# Minibinder mutants against PTS sugar transporter subunit IIA

The target is PTS sugar transporter subunit IIA from Pediococcus.

Target sequence: MDSDVKCAAFIDVKVAPQKEAALATTAELLANQWSIDGKELYTSFVNREAESSTGFGDGIAIPHAKVSGLEAPVVGILTYADPVEWAAIDEQPVSLAIALIVPTKADQVHLRLLSKLARKLVDHDYAEGLRRSAHDAAQLTKQVQQALAE

Starting binder: QKEEERKEWLKRKIEQIREHFRKLKRIARKKGLSERKIDIIRRIFEKLVIGEITVEEVFDEIEREIEESDIDDQIFFKLLQILMFFRRERRR

Predicted starting complex, target first:
Amino acid sequence: MDSDVKCAAFIDVKVAPQKEAALATTAELLANQWSIDGKELYTSFVNREAESSTGFGDGIAIPHAKVSGLEAPVVGILTYADPVEWAAIDEQPVSLAIALIVPTKADQVHLRLLSKLARKLVDHDYAEGLRRSAHDAAQLTKQVQQALAE
Amino acid sequence: QKEEERKEWLKRKIEQIREHFRKLKRIARKKGLSERKIDIIRRIFEKLVIGEITVEEVFDEIEREIEESDIDDQIFFKLLQILMFFRRERRR
């Protein structure tokens, strides 16, 4: 049995169109999903975002956080009902977030996960597949989980 | 005619790459990290835009830098953002 990264998807999430509001809602949903300290998760997202935008391009953001008390990495996938301003490199607003949450002691784990995900996201067919599945939580989860397992 | 428009497009893209990498070098300088590695990677990205190398070859270079442990988390993510922005598959 291959090691699988736990993933959960949330579809058509309503947030104000600012990334701070999106990060707050994202932290709340994911903290509840995996029983993570929600205040710590939100603070970690905001602190990372303050260094530089996690807006990846083509309507996608990859916010990431390190939290205590987590045993293994988890990934949240959110589609926003309305595009969110994220100051991405291509200046496009974000409609899809792939949030990477790793344990505080995880050496370079998030860098490896980011690399696996980025390789897939630069592939036009894969990115189009995610867009086609924007309203299908099970399919989004499967597609992201497969990218992280490669 | 189309050839000259393509040459102007490439010049603009190369200058955009250089601008992003100037910002990246400032971040590296503030963190006390090697600017030489960033210049090497910039030249790889320029080759990507002109079609001399593939996206996979750029990924291989970026991942090699992770394994050598000099690259900062913020710098690594910015390199991936730049790659996403300038990948030829989107432009062609």

All structures and binding effects described here are predicted by computation, not measured in a laboratory.

## 1. His20Glu

His20Glu performs about the same in silico as the starting binder, which remains the reference. The histidine, in the binder's first helix, rests against target Ile89, whereas glutamate only grazes it. Binder Gln74 and Gln81 also lose contact with target Ser52 and Ile89, respectively. These contacts appear dispensable.

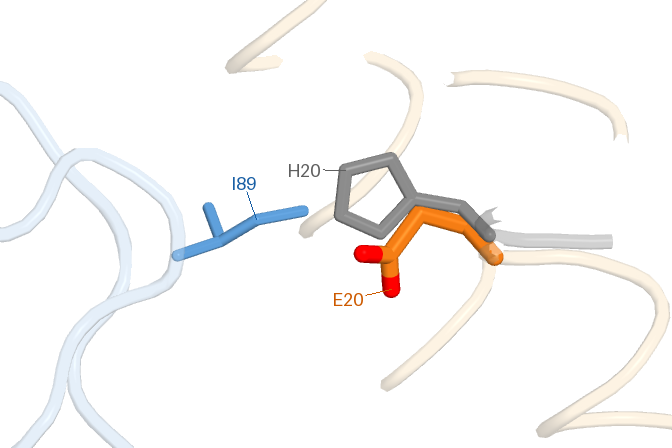
His20Glu beside target Ile89, with the old side chain in gray, the new one in orange and target residues in blue. In every panel, a dashed line is a polar contact in that particular model; only those that persist from model to model count as bonds in the text.

## 2. Phe77Met

With Phe77Met, predicted affinity holds steady, and the reference stays. The ring, on binder helix 4, lies against target Thr54, Phe56, Ile62, His64 and Leu114. Methionine gives up Ile62 and His64 but keeps the rest, while binder Asp73 gains contact with target Leu111. A flexible hydrophobic chain seems an adequate substitute on this largely nonpolar patch.

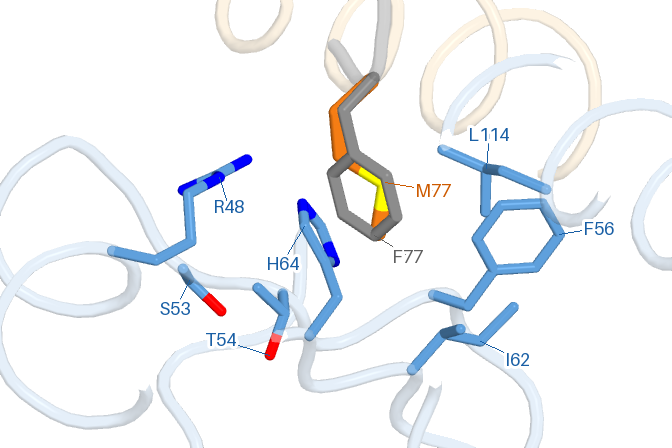
Phe77Met with target residues including Thr54, Phe56, Ile62, His64 and Leu114.

## 3. Phe59Leu, Asp73Asn and Lys78Arg

This mutant ties with the reference by the score and is not kept. On binder helix 3, the smaller Leu59 retains target Arg119 but no longer reaches Ala118 or Val122. On helix 4, Asn73 hydrogen-bonds to target Asp107 and settles against Leu111, which the aspartate only brushed. Arg78 loses the lysine's faint contact with target Ser52. Gains and losses may cancel, or each may be small.

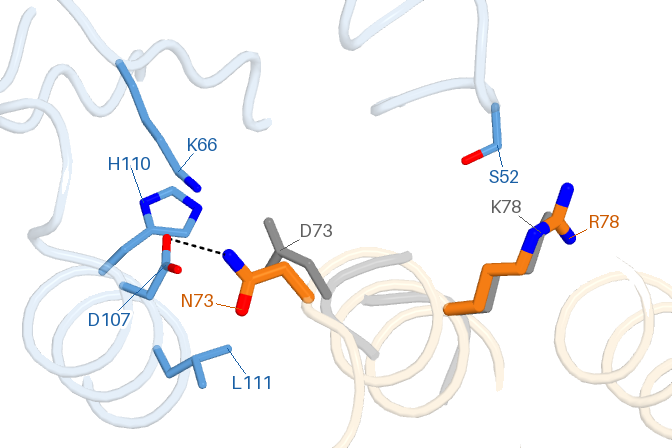
Asp73Asn and Lys78Arg with target Ser52, Lys66, Asp107, His110 and Leu111.

## 4. Phe85Tyr, Glu89Arg and Arg90Leu

Together, Phe85Tyr, Glu89Arg and Arg90Leu leave predicted binding essentially unchanged, so the reference stands. Tyr85 covers target Ile89 and Asp90 just as phenylalanine does. Neither new residue in the binder's tail engages the target consistently, and the old Arg90 only skims target His124, which probably explains why the charge changes matter so little.

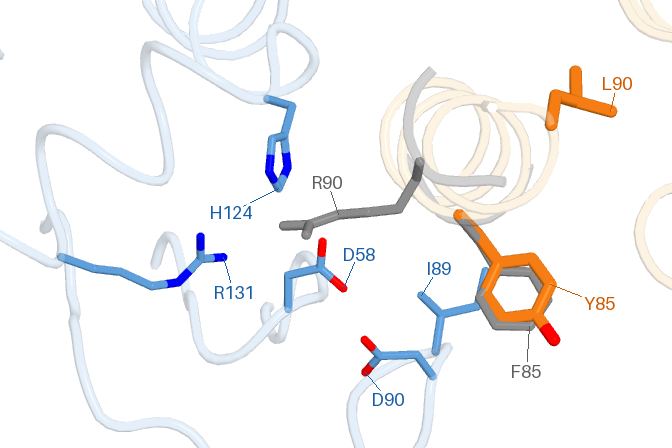
Phe85Tyr and Arg90Leu with target residues including Ile89, Asp90 and His124.

## 5. Ile40Arg

Ile40Arg outperforms the reference in silico and takes its place. Position 40 lies in binder helix 2, and neither side chain makes a lasting contact with the target, so the contacts do not explain the gain. An indirect effect on the binder's fold or surface charge is possible.

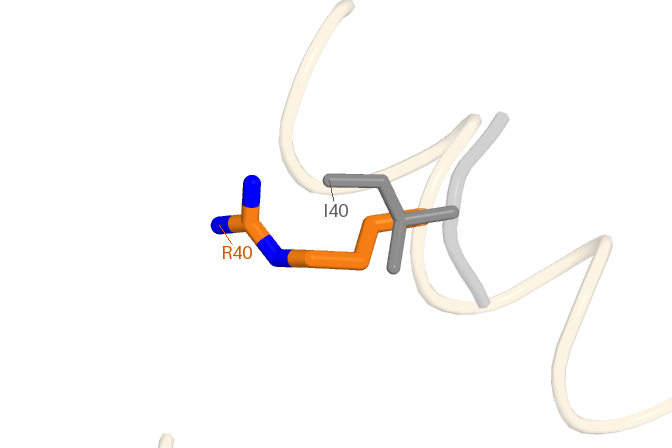
Ile40Arg, with no target residue near enough to be drawn.

## 6. Leu80Phe

Predicted affinity falls with Leu80Phe, and the Ile40Arg reference is retained. Leucine, midway along binder helix 4, fits among target Phe56, Leu114 and Ala118. Phenylalanine keeps Phe56 and Ala118 but trades Leu114 for the polar Ser115. The larger, rigid ring probably fits this hydrophobic site less well.

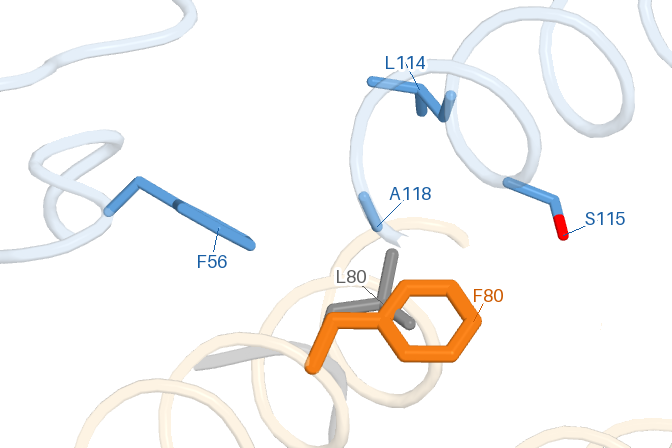
Leu80Phe with target Phe56, Leu114, Ser115 and Ala118.

## 7. Ile71Met, Leu80Phe and Phe85Pro

This combination is inferior by the score and is discarded. Met71, in a binder loop, stays at the fringe of target Leu111, as isoleucine does. Phe80 again meets target Ser115, this time keeping Leu114 and losing Phe56. Pro85 abandons target Ile89 and Asp90 and, lacking a backbone NH, may disrupt the end of helix 4. Binder His20, Gln81 and Met84 also lose contacts. Because Leu80Phe is unfavorable alone, the proline's share of the loss is uncertain.

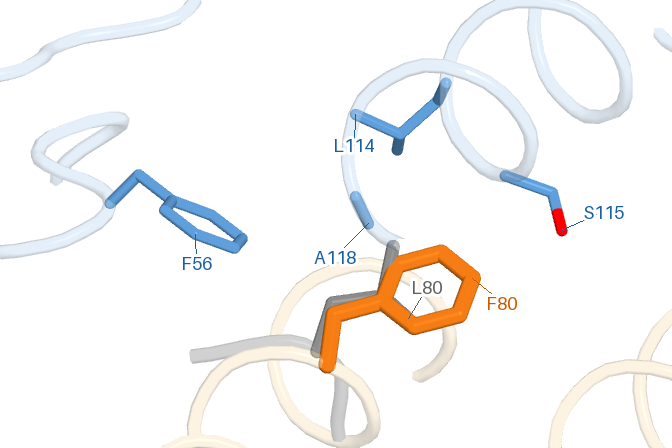
Leu80Phe in this mutant, with target Phe56, Leu114, Ser115 and Ala118.

## 8. Met84Ser, Arg87Met and Arg88Tyr

In silico, this mutant is on a par with the reference, which stays. Near the end of binder helix 4, Met84 spans target Phe56, Asp58, Leu121 and Val122, while the short serine reaches only Phe56. Met87 still touches target Val122 but lacks arginine's hydrogen bond to that backbone and its salt bridge to Asp58. Tyr88 may compensate: unlike the loosely engaged arginine, it leans on target Asp58 and hydrogen-bonds to the Leu121 backbone.

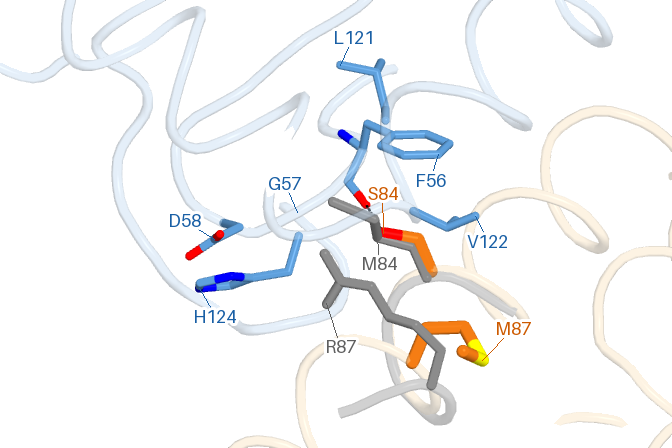
Met84Ser and Arg87Met with target residues including Phe56, Asp58, Leu121 and Val122.

## 9. Ser69Ala

Ser69Ala has no appreciable effect on predicted affinity and is not carried forward. Either residue in this binder loop makes only glancing contact with target Gln108, so the hydroxyl seems to contribute little.

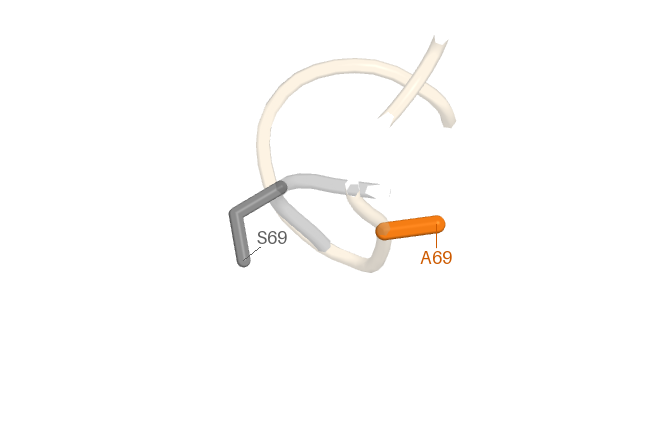
Ser69Ala, with the old binder overlaid on the new pose and no target residue close enough to show.

## 10. Glu56Tyr

The score does not separate Glu56Tyr from the reference, which is kept. The glutamate, on binder helix 3, forms a salt bridge with target Arg119. Tyrosine instead lies against target Val122, as does the neighboring binder Val55 in this mutant. The added nonpolar contact may offset the lost charge pair.

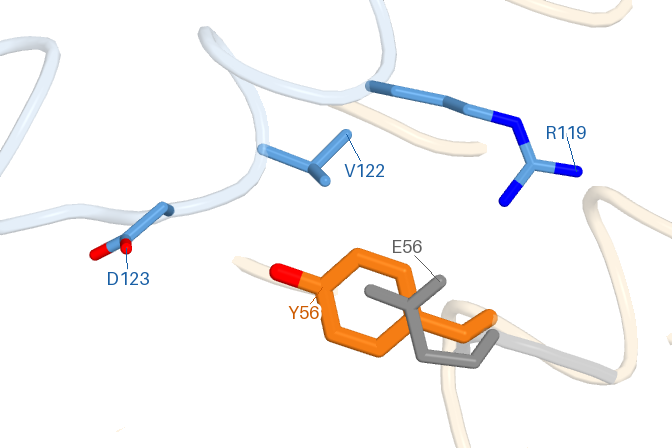
Glu56Tyr with target Arg119, Val122 and Asp123.

## 11. Arg87Thr

Predicted binding stays level with Arg87Thr, and the reference is unchanged. Threonine keeps contact with target Val122 but loses the Asp58 salt bridge and the backbone hydrogen bond. Binder Arg88 now hydrogen-bonds to the backbone of target Leu121 and Val122, so it may take over part of its neighbor's role.

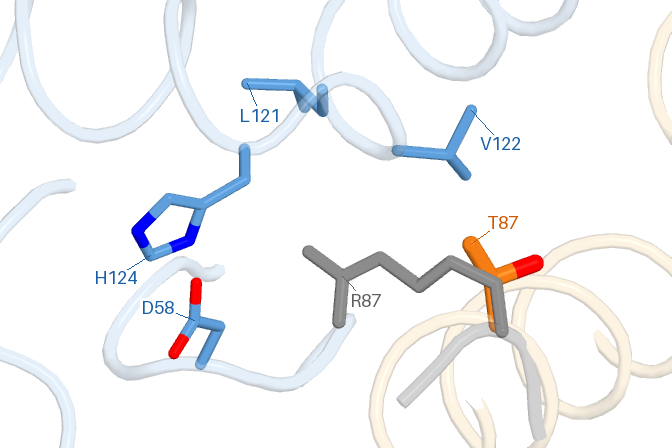
Arg87Thr with target Asp58, Leu121, Val122 and His124.

## 12. Glu56Trp, Ile66Phe and Gln81Asn

These mutations together are predicted to diminish binding and are dropped. On binder helix 3, Trp56 replaces the salt bridge to target Arg119 with nonpolar contact to Arg119 and Val122, and Phe66 loses isoleucine's hold on target Leu111. On helix 4, Gln81 hydrogen-bonds to the backbone of target Ser53 and Gly55 and touches Phe56 and Ile89. Asparagine, a methylene shorter, keeps only Ile89. Its reduced reach is a plausible cause, but none of these mutations is tested alone.

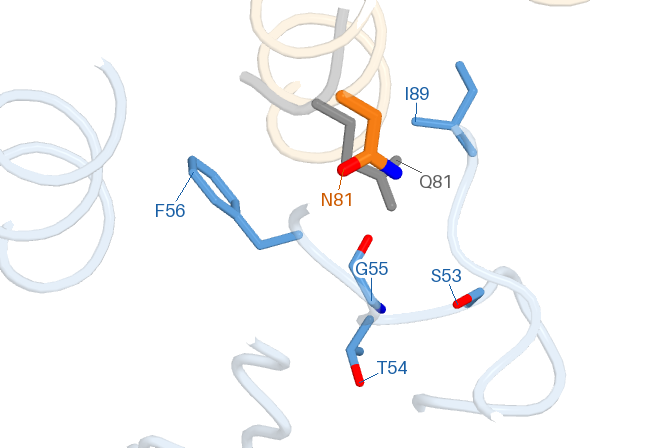
Gln81Asn with target Ser53, Thr54, Gly55, Phe56 and Ile89.

## 13. Leu83Gln

Predicted affinity falls sharply with Leu83Gln, so the reference remains. Leu83, on binder helix 4, has no persistent target contact, and glutamine merely brushes target Val122. Further back along the helix, however, Asp73 loses the salt bridge to target Arg48 and the hydrogen bond to His64 that it makes in the reference, and Phe76 leaves target Leu114. The leucine may belong to the binder's hydrophobic core, where a polar amide could unsettle the whole binding helix.

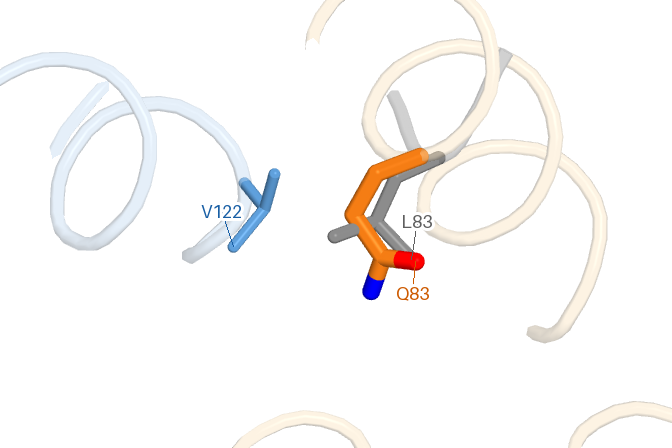
Leu83Gln beside target Val122.

## 14. Arg87Trp

Arg87Trp matches the reference in silico and is not adopted. Like methionine and threonine, tryptophan keeps contact with target Val122 while giving up arginine's polar bonds. Binder Arg88 moves against target Asp58 as Met84 leaves it. Tolerance of such different side chains suggests that the salt bridge from position 87 is optional.

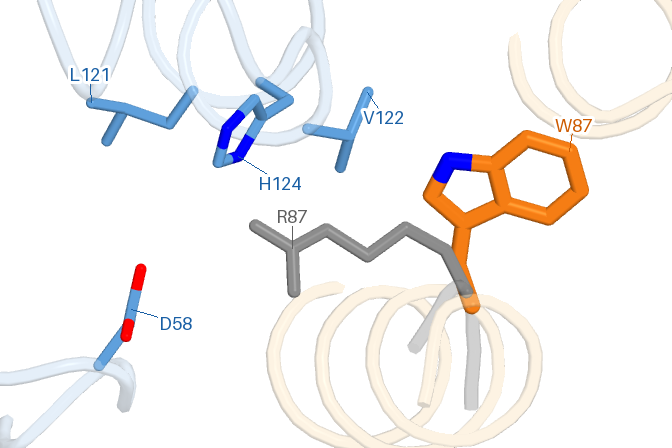
Arg87Trp with target Asp58, Leu121, Val122 and His124.

## 15. Gln74Val, Phe76Leu and Met84Asn

This mutant is superior by the score and becomes the reference. All three changes lie on binder helix 4. Val74 gives up glutamine's hydrogen bond to the target Glu51 backbone and its contact with Ser52, sitting against Arg48 and Glu51 instead. Leu76 keeps target Leu111 and Leu114 but releases Ser115. Asn84 loses target Asp58 and Leu121, retains Phe56 and Val122, and adds a hydrogen bond to the Phe56 backbone.

That bond and the more compact side chains may improve the fit, although no single mutation can be credited.

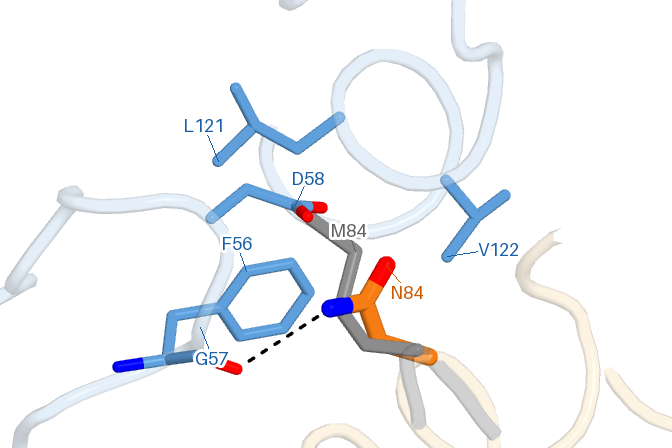
Met84Asn with target Phe56, Gly57, Asp58, Leu121 and Val122.

## 16. Phe85Tyr

On the new reference, Phe85Tyr neither raises nor lowers predicted affinity noticeably, and it is not kept. Both rings rest on target Ile89 and Asp90, and the hydroxyl adds no new interaction, in agreement with mutant 4.

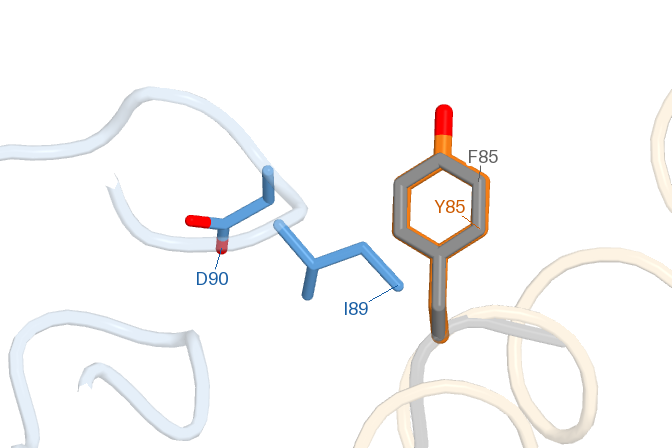
Phe85Tyr with target Ile89 and Asp90.

## 17. Phe77Asp

Phe77Asp is comparable to the reference by the score, so phenylalanine stays. Aspartate loses target Thr54, Phe56 and Ile62, but touches His64 and Leu114 and forms a salt bridge with Arg48. Binder Gln81 still touches target Gly55 but loses its hydrogen bond there, along with its Ile89 contact. The new charge pair may make up for the lost hydrophobic surface.

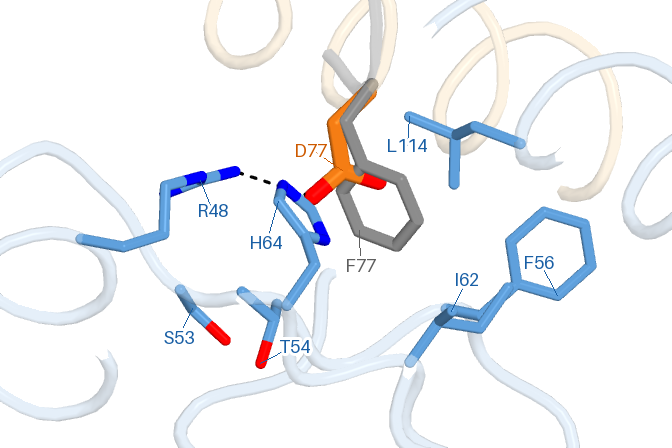
Phe77Asp with target residues including Arg48, Thr54, Phe56, Ile62, His64 and Leu114.

## Final design

The best design is mutant 15, which carries Ile40Arg, Gln74Val, Phe76Leu and Met84Asn. It far outperforms the starting binder in silico, and its interface is predicted with confidence.

Final sequence: QKEEERKEWLKRKIEQIREHFRKLKRIARKKGLSERKIDRIRRIFEKLVIGEITVEEVFDEIEREIEESDIDDVILFKLLQILNFFRRERRR

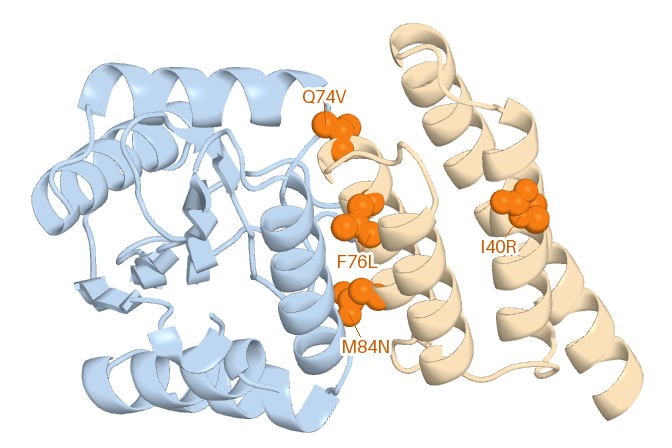
The final complex, with the target in pale blue, the binder in pale orange and side chains that differ from the start as orange spheres.

## What the target wants from a binder

The predictions favor an interface carried by binder helix 4. Leucines at 76 and 80 cover the target's hydrophobic Leu111, Leu114 and Ala118, while the amides of binder Gln81 and Asn84 bond to the backbone of the target's Ser53–Phe56 loop. Binder Asp73 and Val74 meet target Arg48, and an aromatic ring at 85 covers target Ile89. From helix 3, Ile66 contacts target Leu111, while Phe59, Glu56 and Glu63 gather around target Arg119. Val74, Leu76 and Asn84 are favored as a set, and Arg40 helps without touching the target.

Binder position 77 accepts phenylalanine, methionine or aspartate, and positions 20, 56, 69 and 87 tolerate the single changes tried. The predictions argue against phenylalanine at 80 and, most strongly, against replacing Leu83 with polar glutamine. Proline at 85, asparagine at 81, phenylalanine at 66 and tryptophan at 56 also warrant caution, though each appears only within an unfavorable combination.